Biochemist: What surface does this nanobody cover on its target, an HPt domain-containing protein from Cytophagales?

Target: MADKELIDLNQVRKIAYQDPDFTKEILNISIQEIPKITREIKTALEKKDSEASKQAVHKIKPTFYTLGSDHFGDLAKKVQDHLADGGELDSVIGEIEEIIAIEPVIIEEIKKKLTLLQGI

Starting nanobody: QVQLVESGGGLVQAGGSLRLSCAASGSDSSIFGIGWYRQAPGKERELVAAIGTRSSGTYYADSVKGRFTISRDNAKNTVYLQMNSLKPEDTAVYYCAARRLFSDIDYWGQGTQVTVSS

Modelled complex:
């Protein structure tokens, strides 16, 4: 499961207008920013803060889709919609924890893609 | 928390030139690109040119390649669109927008009118 096409480089290239420098820029920004957003999600969940959890998950959702990580984009959308509808935070803790747990795997995959793009 | 303000639009005769400016204020570390879009009456908004925020990557729509040049002045937080050899079909409202990782909603300026008369 881990390392299997968590990042769809063709999707990133599409967002980047097929430009290799744009593609690398999106990936580099993602490496810097995804850990920051994941820390926000962790903090919001630790505090049992439903509004902060919703806001933090709202930030990472479009990032997942830009990277072609549609499973985690859909998971983030599910969490966001549930909390926006006034649902209980406790009923989506599992989903939020999945989003948190994938961060180091996604970061490592982005680094692999960058190495390929810089490659020979 | 980014505001974009376009300027430099106006009326110009075909074959002429204009330089549009997009001045940005505020900051958002998730912005990866700034683009110029245009919308002619009765048409969908279309991307014309884009530039990366940290790299020199650029994009141009086929309809403007060779005539338009996008550039960036980081000291002024400003992106420019140099439009040469203008044609009547370039007539549109031009918008700058900043694309970002943390939201489905880009930052947009209010637009500047470009009118190219024959």
């Amino acid at each position: 499961m881990a390392d299997k096409e968590l990042i769809d480089l063709n999707q990133v290239r599409k967002i980047a207008y097929q430009d290799p420098d744009f593609t690398k820029e999106i990936l580099n920004i993602s490496i810097q920013e995804i850990p920051k957003i994941t820390r926000e999600i962790k903090t919001a969940l630790e505090k049992k803060d439903s509004e902060a959890s919703k806001q933090a998950v709202h930030k990472i959702k479009p990032t997942f889709y830009t990277l072609g990580s549609d499973h985690f984009g859909d998971l983030a959308k599910k969490v966001q919609d549930h909390l926006a509808d006034g649902g209980e935070l406790d009923s989506v803790i599992g989903e939020i924890e999945e989003i948190i747990a994938i961060e180091p795997v996604i970061i490592e995959e982005i680094k692999k893609k960058l190495t390929l793009l810089q490659g020979i | 928390q980014v505001q974009l303000v376009e300027s430099g639009g106006g009326l110009v005769q075909a074959g002429g030139s204009l330089r549009l400016s997009c001045a940005a204020s505020g900051s958002d570390s998730s912005i990866f690109g700034i683009g110029w879009y245009r919308q002619a009456p009765g048409k969908e908004r279309e991307l014309v040119a884009a530039i990366g925020t940290r790299s020199s990557g650029t994009y141009y729509a086929d309809s403007v390649k060779g005539r338009f040049t996008i550039s960036r002045d980081n000291a002024k937080n400003t992106v420019y669109l140099q439009m040469n050899s203008l044609k009547p079909e370039d007539t549109a409202v031009y918008y700058c927008a900043a694309r970002r990782l943390f939201s489905d909603i880009d930052y947009w300026g209010q637009g500047t009118q470009v009118t190219v008369s024959s």

Structural biologist: A mostly helical face and an adjoining loop, mixing hydrophobic and charged side chains. All structures and binding outcomes here are computed, not measured. Numbering runs sequentially along each chain, without an antibody scheme. Each variant makes one binder substitution in the template, the best design so far.

Biochemist: Could S103T give the binder a tighter hold?

Structural biologist: No, a looser hold is predicted. This CDR3 serine only grazes the target's P62. Threonine's extra methyl may disturb the loop, but the variant has no reliable pose to confirm that.

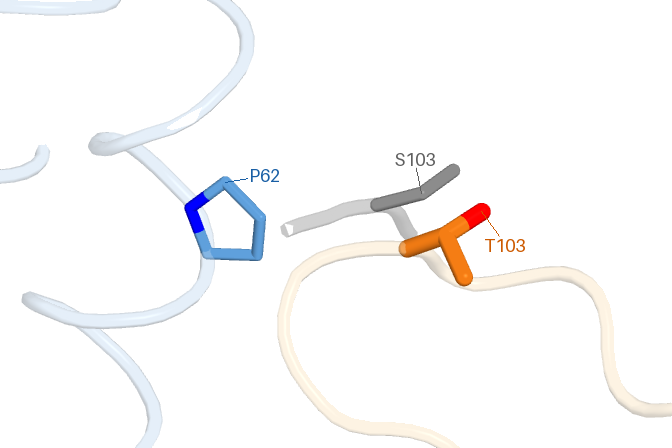
S103T near target P62, with the old side chain gray, the new one orange and target residues blue. Each close-up shows one of several predicted models, with close polar atoms joined by dashes; the text goes by what most predictions agree on, which may be fewer bonds.

Biochemist: Does I31G weaken or strengthen binding?

Structural biologist: It weakens predicted binding. This CDR1 isoleucine hardly touches the target's I29, yet glycine leaves the pose uncertain. Perhaps the side chain supports its own loop.

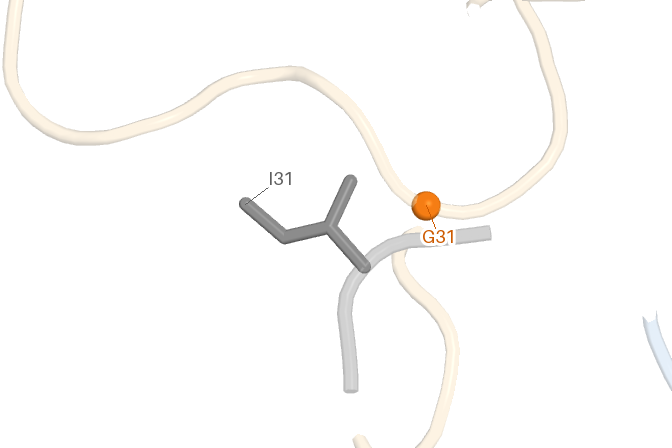
I31G, with no target residue close enough to draw.

Biochemist: How should S30T rank against the template?

Structural biologist: Above it in predicted binding, so it becomes the template. In CDR1, serine brushes the target's I29, whereas threonine packs against target E33. CDR3 adjusts too: L101 gains target I26 and loses T66, while F102 gains target I34 and replaces L101 as backbone hydrogen-bond partner to T63. The added methyl may improve the fit across both loops.

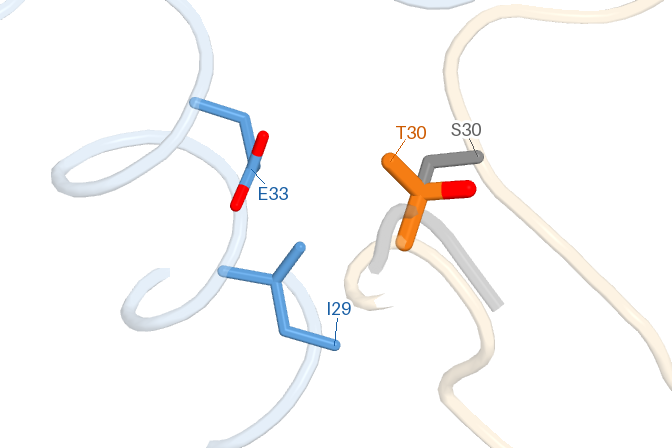
S30T beside target I29 and E33.

Biochemist: How does G57S fare?

Structural biologist: Far worse, by prediction. This CDR2 glycine lies lightly against the target's D19, D21 and F22. Serine packs on F22, but the binder's F32 loses that ring and its S55 loses D21. Even a small side chain may displace its neighbours.

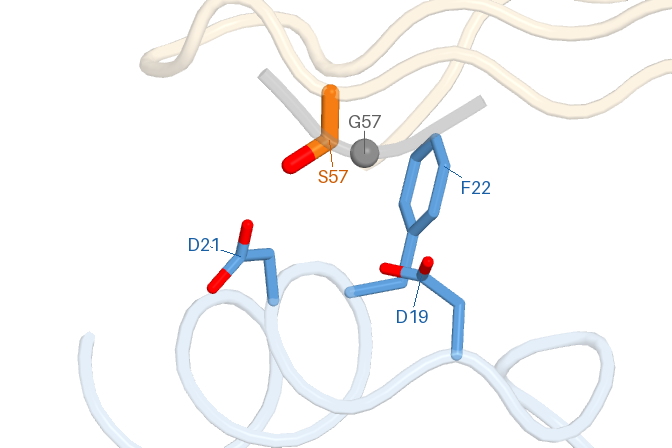
G57S beside target D19, D21 and F22.

Biochemist: Would F102W be a step backward?

Structural biologist: Yes, predicted binding worsens greatly. The CDR3 phenylalanine nestles among the target's E33, I34, I37, K59, I60 and T63. Tryptophan picks up P62 but gives up E33, I34, I60 and the backbone hydrogen bond to T63. The larger ring probably cannot seat as well.

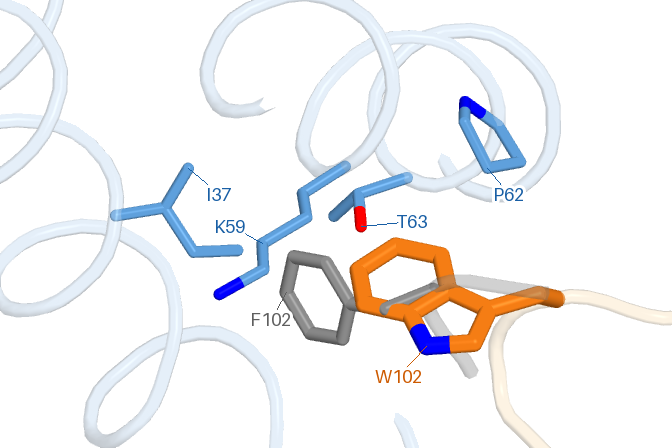
F102W with target I37, K59, P62 and T63, the old binder laid onto the new pose.

Biochemist: Could D104V tighten the hold?

Structural biologist: No, the modelled hold is much looser. In this template, the CDR3 aspartate only skims the target's H58, K61 and P62, although it forms a salt bridge with K61 in the starting design. Valine makes no lasting contact, and the binder's F102 loses its hydrogen bond to T63. A negative charge probably suits this basic patch.

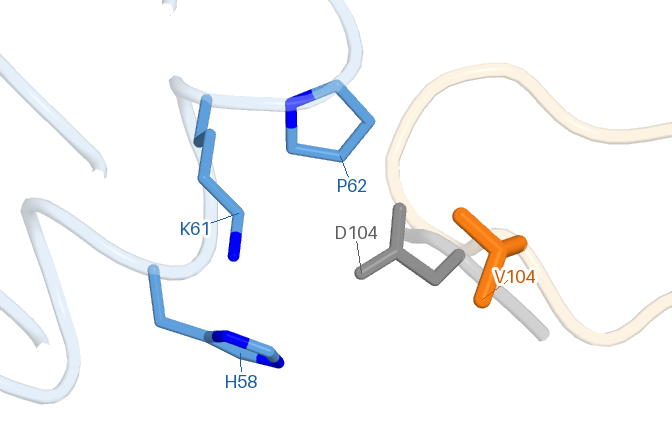
D104V near target H58, K61 and P62.

Biochemist: Does D106N weaken or strengthen binding?

Structural biologist: It weakens it in the prediction. Neither residue at this CDR3 position keeps contact with the target. Still, the binder's L101 trades target I26 for S30 and T63, taking over F102's hydrogen bond, and its A50 leaves target Y17. Any effect of removing the charge seems indirect.

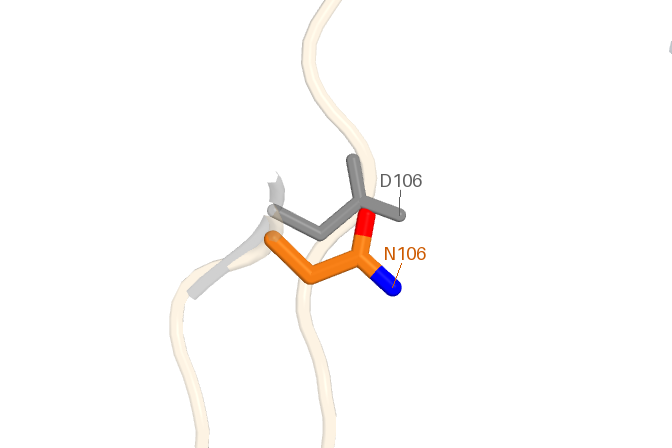
D106N, with no target residue near enough to show.

Biochemist: Where should G33L rank?

Structural biologist: Above the template in computed binding, so it is carried forward with S30T. The CDR1 glycine scarcely reaches the target's F22, while leucine packs against both F22 and Y17. The binder's T30 also gains target I29, though F32 loses F22 and A50 loses Y17. Leucine plausibly fills a hydrophobic gap beside the two rings.

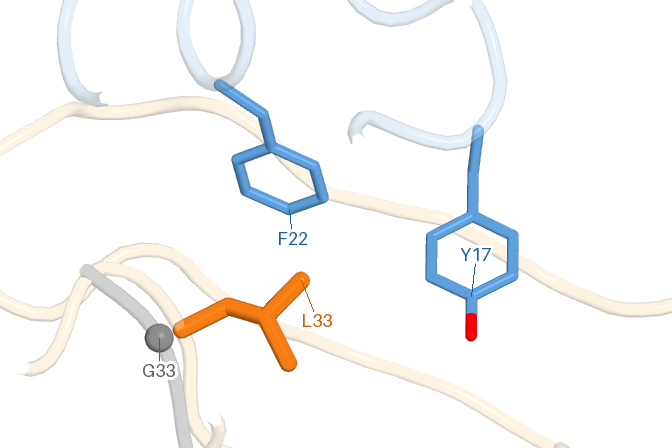
G33L beside target Y17 and F22.

Biochemist: How does G57A compare with that template?

Structural biologist: It is predicted to fare far worse. Alanine presses on the target's D21 and F22, which glycine only brushes. Contacts shift both ways: the binder's T53 gains a hydrogen bond to target E25, for instance, while F32 loses E25 and S55 loses D21. As with serine, there may be too little room.

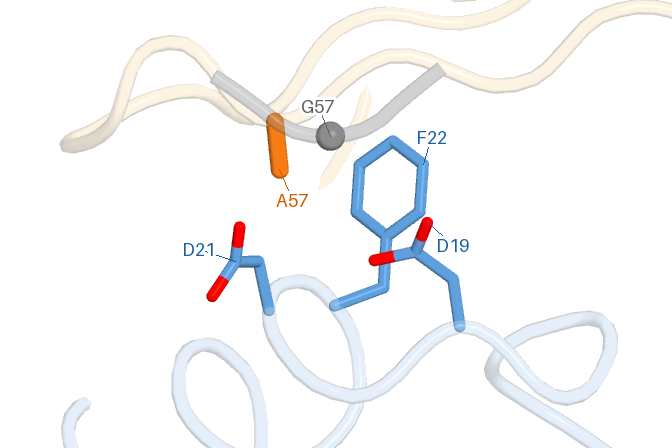
G57A beside target D19, D21 and F22.

Biochemist: Would R99E be a step backward?

Structural biologist: No, more like standing still in predicted binding, and the template stays. The CDR3 arginine hydrogen-bonds to the target's Y17, and glutamate does too, while also packing against it. A tyrosine hydroxyl can donate or accept, which may explain why either charge serves.

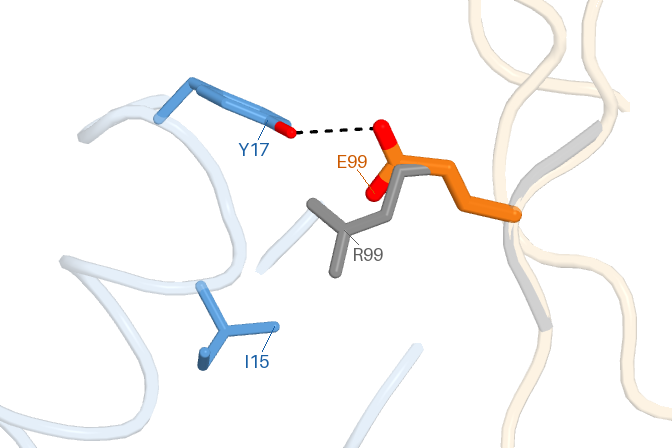
R99E near target I15 and Y17.

Biochemist: Could F102Q give a tighter hold?

Structural biologist: No, a far looser one is expected. Glutamine hydrogen-bonds to the target's E33 and still touches I37, but loses phenylalanine's other packing and the backbone bond to T63. Taken with tryptophan, this suggests the site needs both hydrophobic character and the right shape.

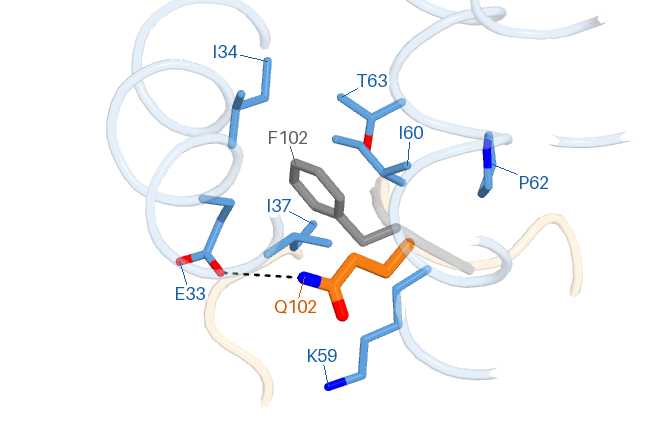
F102Q among target E33, I34, I37, K59, I60, P62 and T63.

Biochemist: Does G57Q weaken or strengthen binding?

Structural biologist: It sharply weakens predicted binding. No dependable pose emerges, so I can only infer that glutamine is hard to accommodate where glycine skirts the target's D19, D21 and F22.

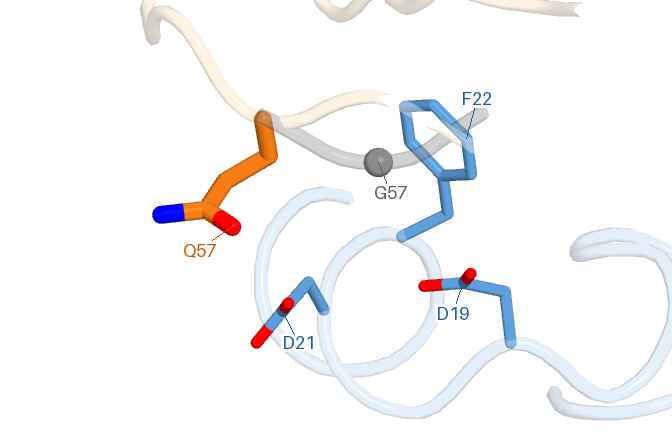
G57Q near target D19, D21 and F22.

Biochemist: How should T58I rank?

Structural biologist: Above the template, by prediction, so it joins the retained substitutions. The CDR2 threonine has only glancing contact with the target's D19 and F22. With isoleucine, the backbone hydrogen-bonds to D19, while the binder's S56 loses its bond to D21. Since the new bond uses the main chain, isoleucine may help by positioning the backbone.

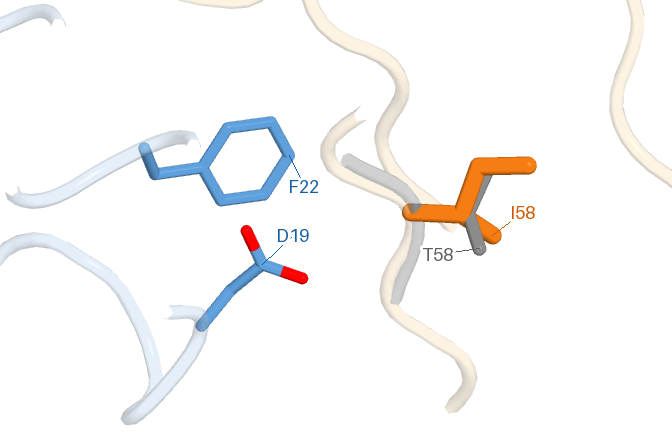
T58I near target D19 and F22.

Biochemist: How does S29N fare?

Structural biologist: About equally in the prediction, so serine stays. Its hydrogen bond from CDR1 to the target's E33 gives way to faint asparagine contacts with I29 and E33. The binder's T30 also loses E33, while D104 gains target P62. That hydrogen bond appears dispensable.

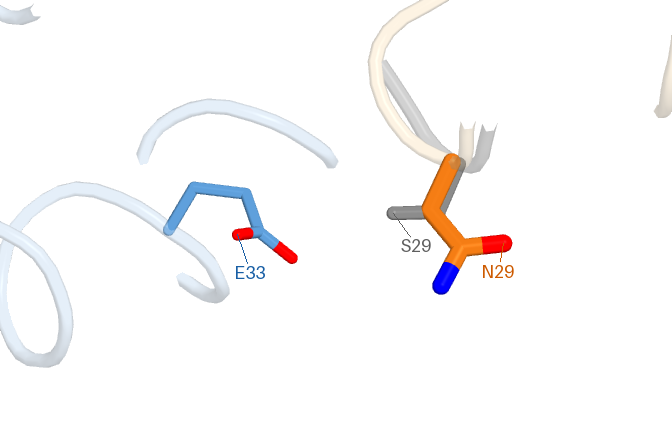
S29N beside target E33.

Biochemist: Would S55R be a step backward?

Structural biologist: No, predicted binding stands about still, and the template is unchanged. The CDR2 serine rests against the target's D21. Arginine keeps that contact, reaches K24 and E25, and forms a salt bridge with E25. The cost of desolvating and ordering a long charged side chain may cancel the benefit.

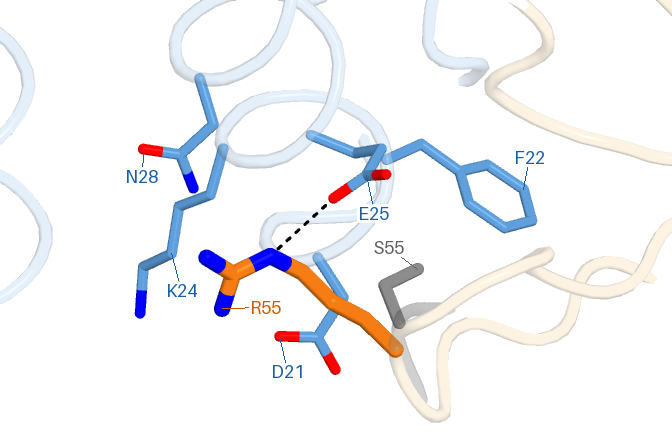
S55R near target D21, F22, K24, E25 and N28.

Biochemist: Could G57I tighten the hold?

Structural biologist: No, the computed hold is far looser, with no trustworthy pose. Isoleucine might seem suited to the target's F22, but small, large, polar and nonpolar replacements all do badly here. Tight space, or a backbone shape that favors glycine, would explain them all.

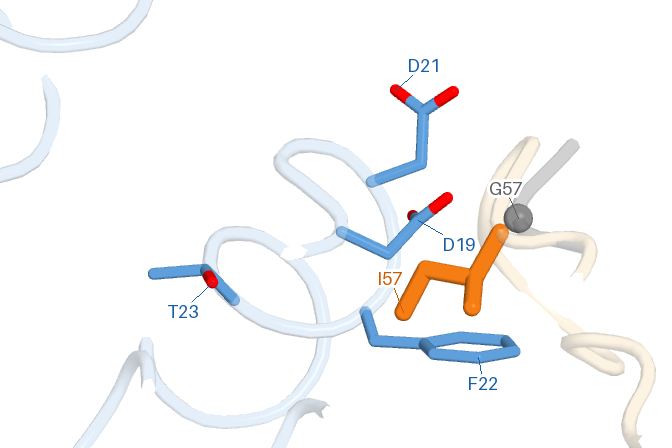
G57I with target D19, D21, F22 and T23, the variant laid onto the earlier design's pose.

Biochemist: Does L33D weaken or strengthen binding?

Structural biologist: It greatly weakens modelled binding. Aspartate still touches the target's F22 and swaps leucine's packing on Y17 for a hydrogen bond. Nearby, the binder's F32 gains F22 while A50 loses it. A charge beside these aromatic rings is probably costly to bury, and the hydrogen bond seems not to repay it.

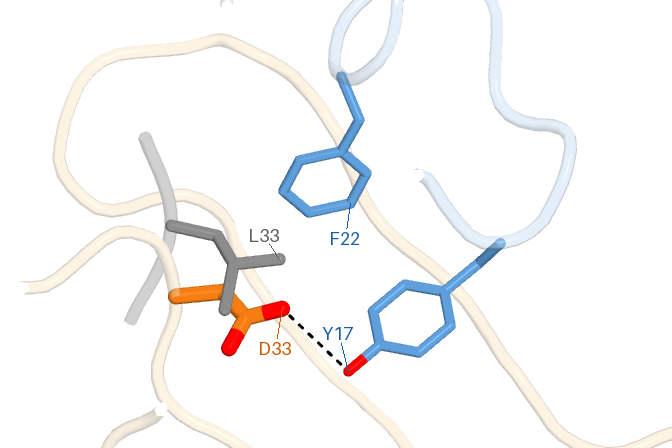
L33D beside target Y17 and F22.

Biochemist: Where should F32E rank?

Structural biologist: Far below the template in predicted binding, and its pose is unresolved. The CDR1 phenylalanine packs against the target's I15, E25 and I26. Glutamate would remove that hydrophobic cover and bring a negative charge near E25, and either could hurt.

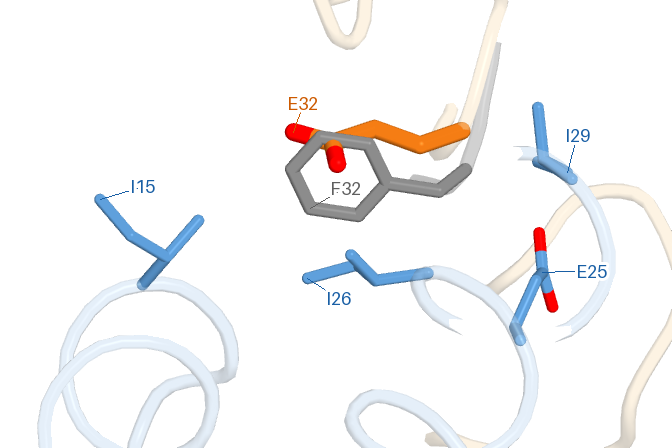
F32E near target I15, E25, I26 and I29.

Biochemist: Which design is best overall?

Structural biologist: The one carrying S30T, G33L and T58I. Its predicted binding is far better than the starting design's, and its interface is modelled with confidence.

Final nanobody: QVQLVESGGGLVQAGGSLRLSCAASGSDSTIFLIGWYRQAPGKERELVAAIGTRSSGIYYADSVKGRFTISRDNAKNTVYLQMNSLKPEDTAVYYCAARRLFSDIDYWGQGTQVTVSS

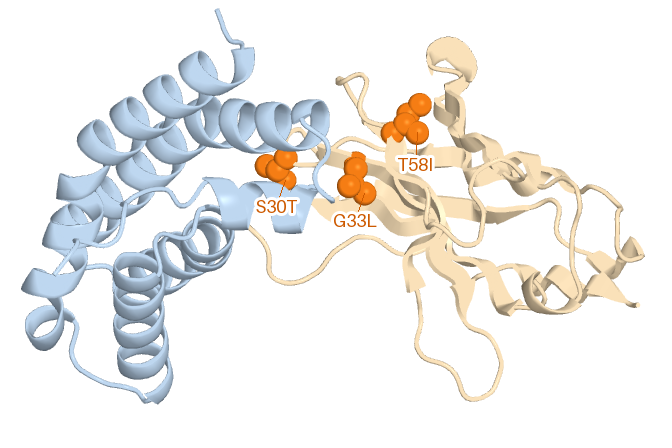
The final complex, with the target pale blue, the binder pale orange and side chains that differ from the start as orange spheres.

Biochemist: What does this target want from a binder?

Structural biologist: The predictions favor well-fitted hydrophobic side chains. The binder's F102 sits between the target helices bearing I34 and I60, its F32 covers target I15 and I26, and its L33 meets target Y17 and F22. Binder L101, L47, A50 and Y59 add packing, though no variant tests them.

Around that core, they favor threonine at binder position 30, isoleucine at 58, and aspartate at 104, which pairs with target K61 in the final model. Binder I31, S103 and D106 are best kept despite little direct contact, while positions 29, 55 and 99 tolerate the polar replacements tried.

They argue against replacing binder G57, putting an acidic residue at 32 or 33, or making 102 bulkier or polar. Against this surface, an added hydrogen bond or salt bridge does not by itself promise better predicted binding, especially when it costs hydrophobic packing.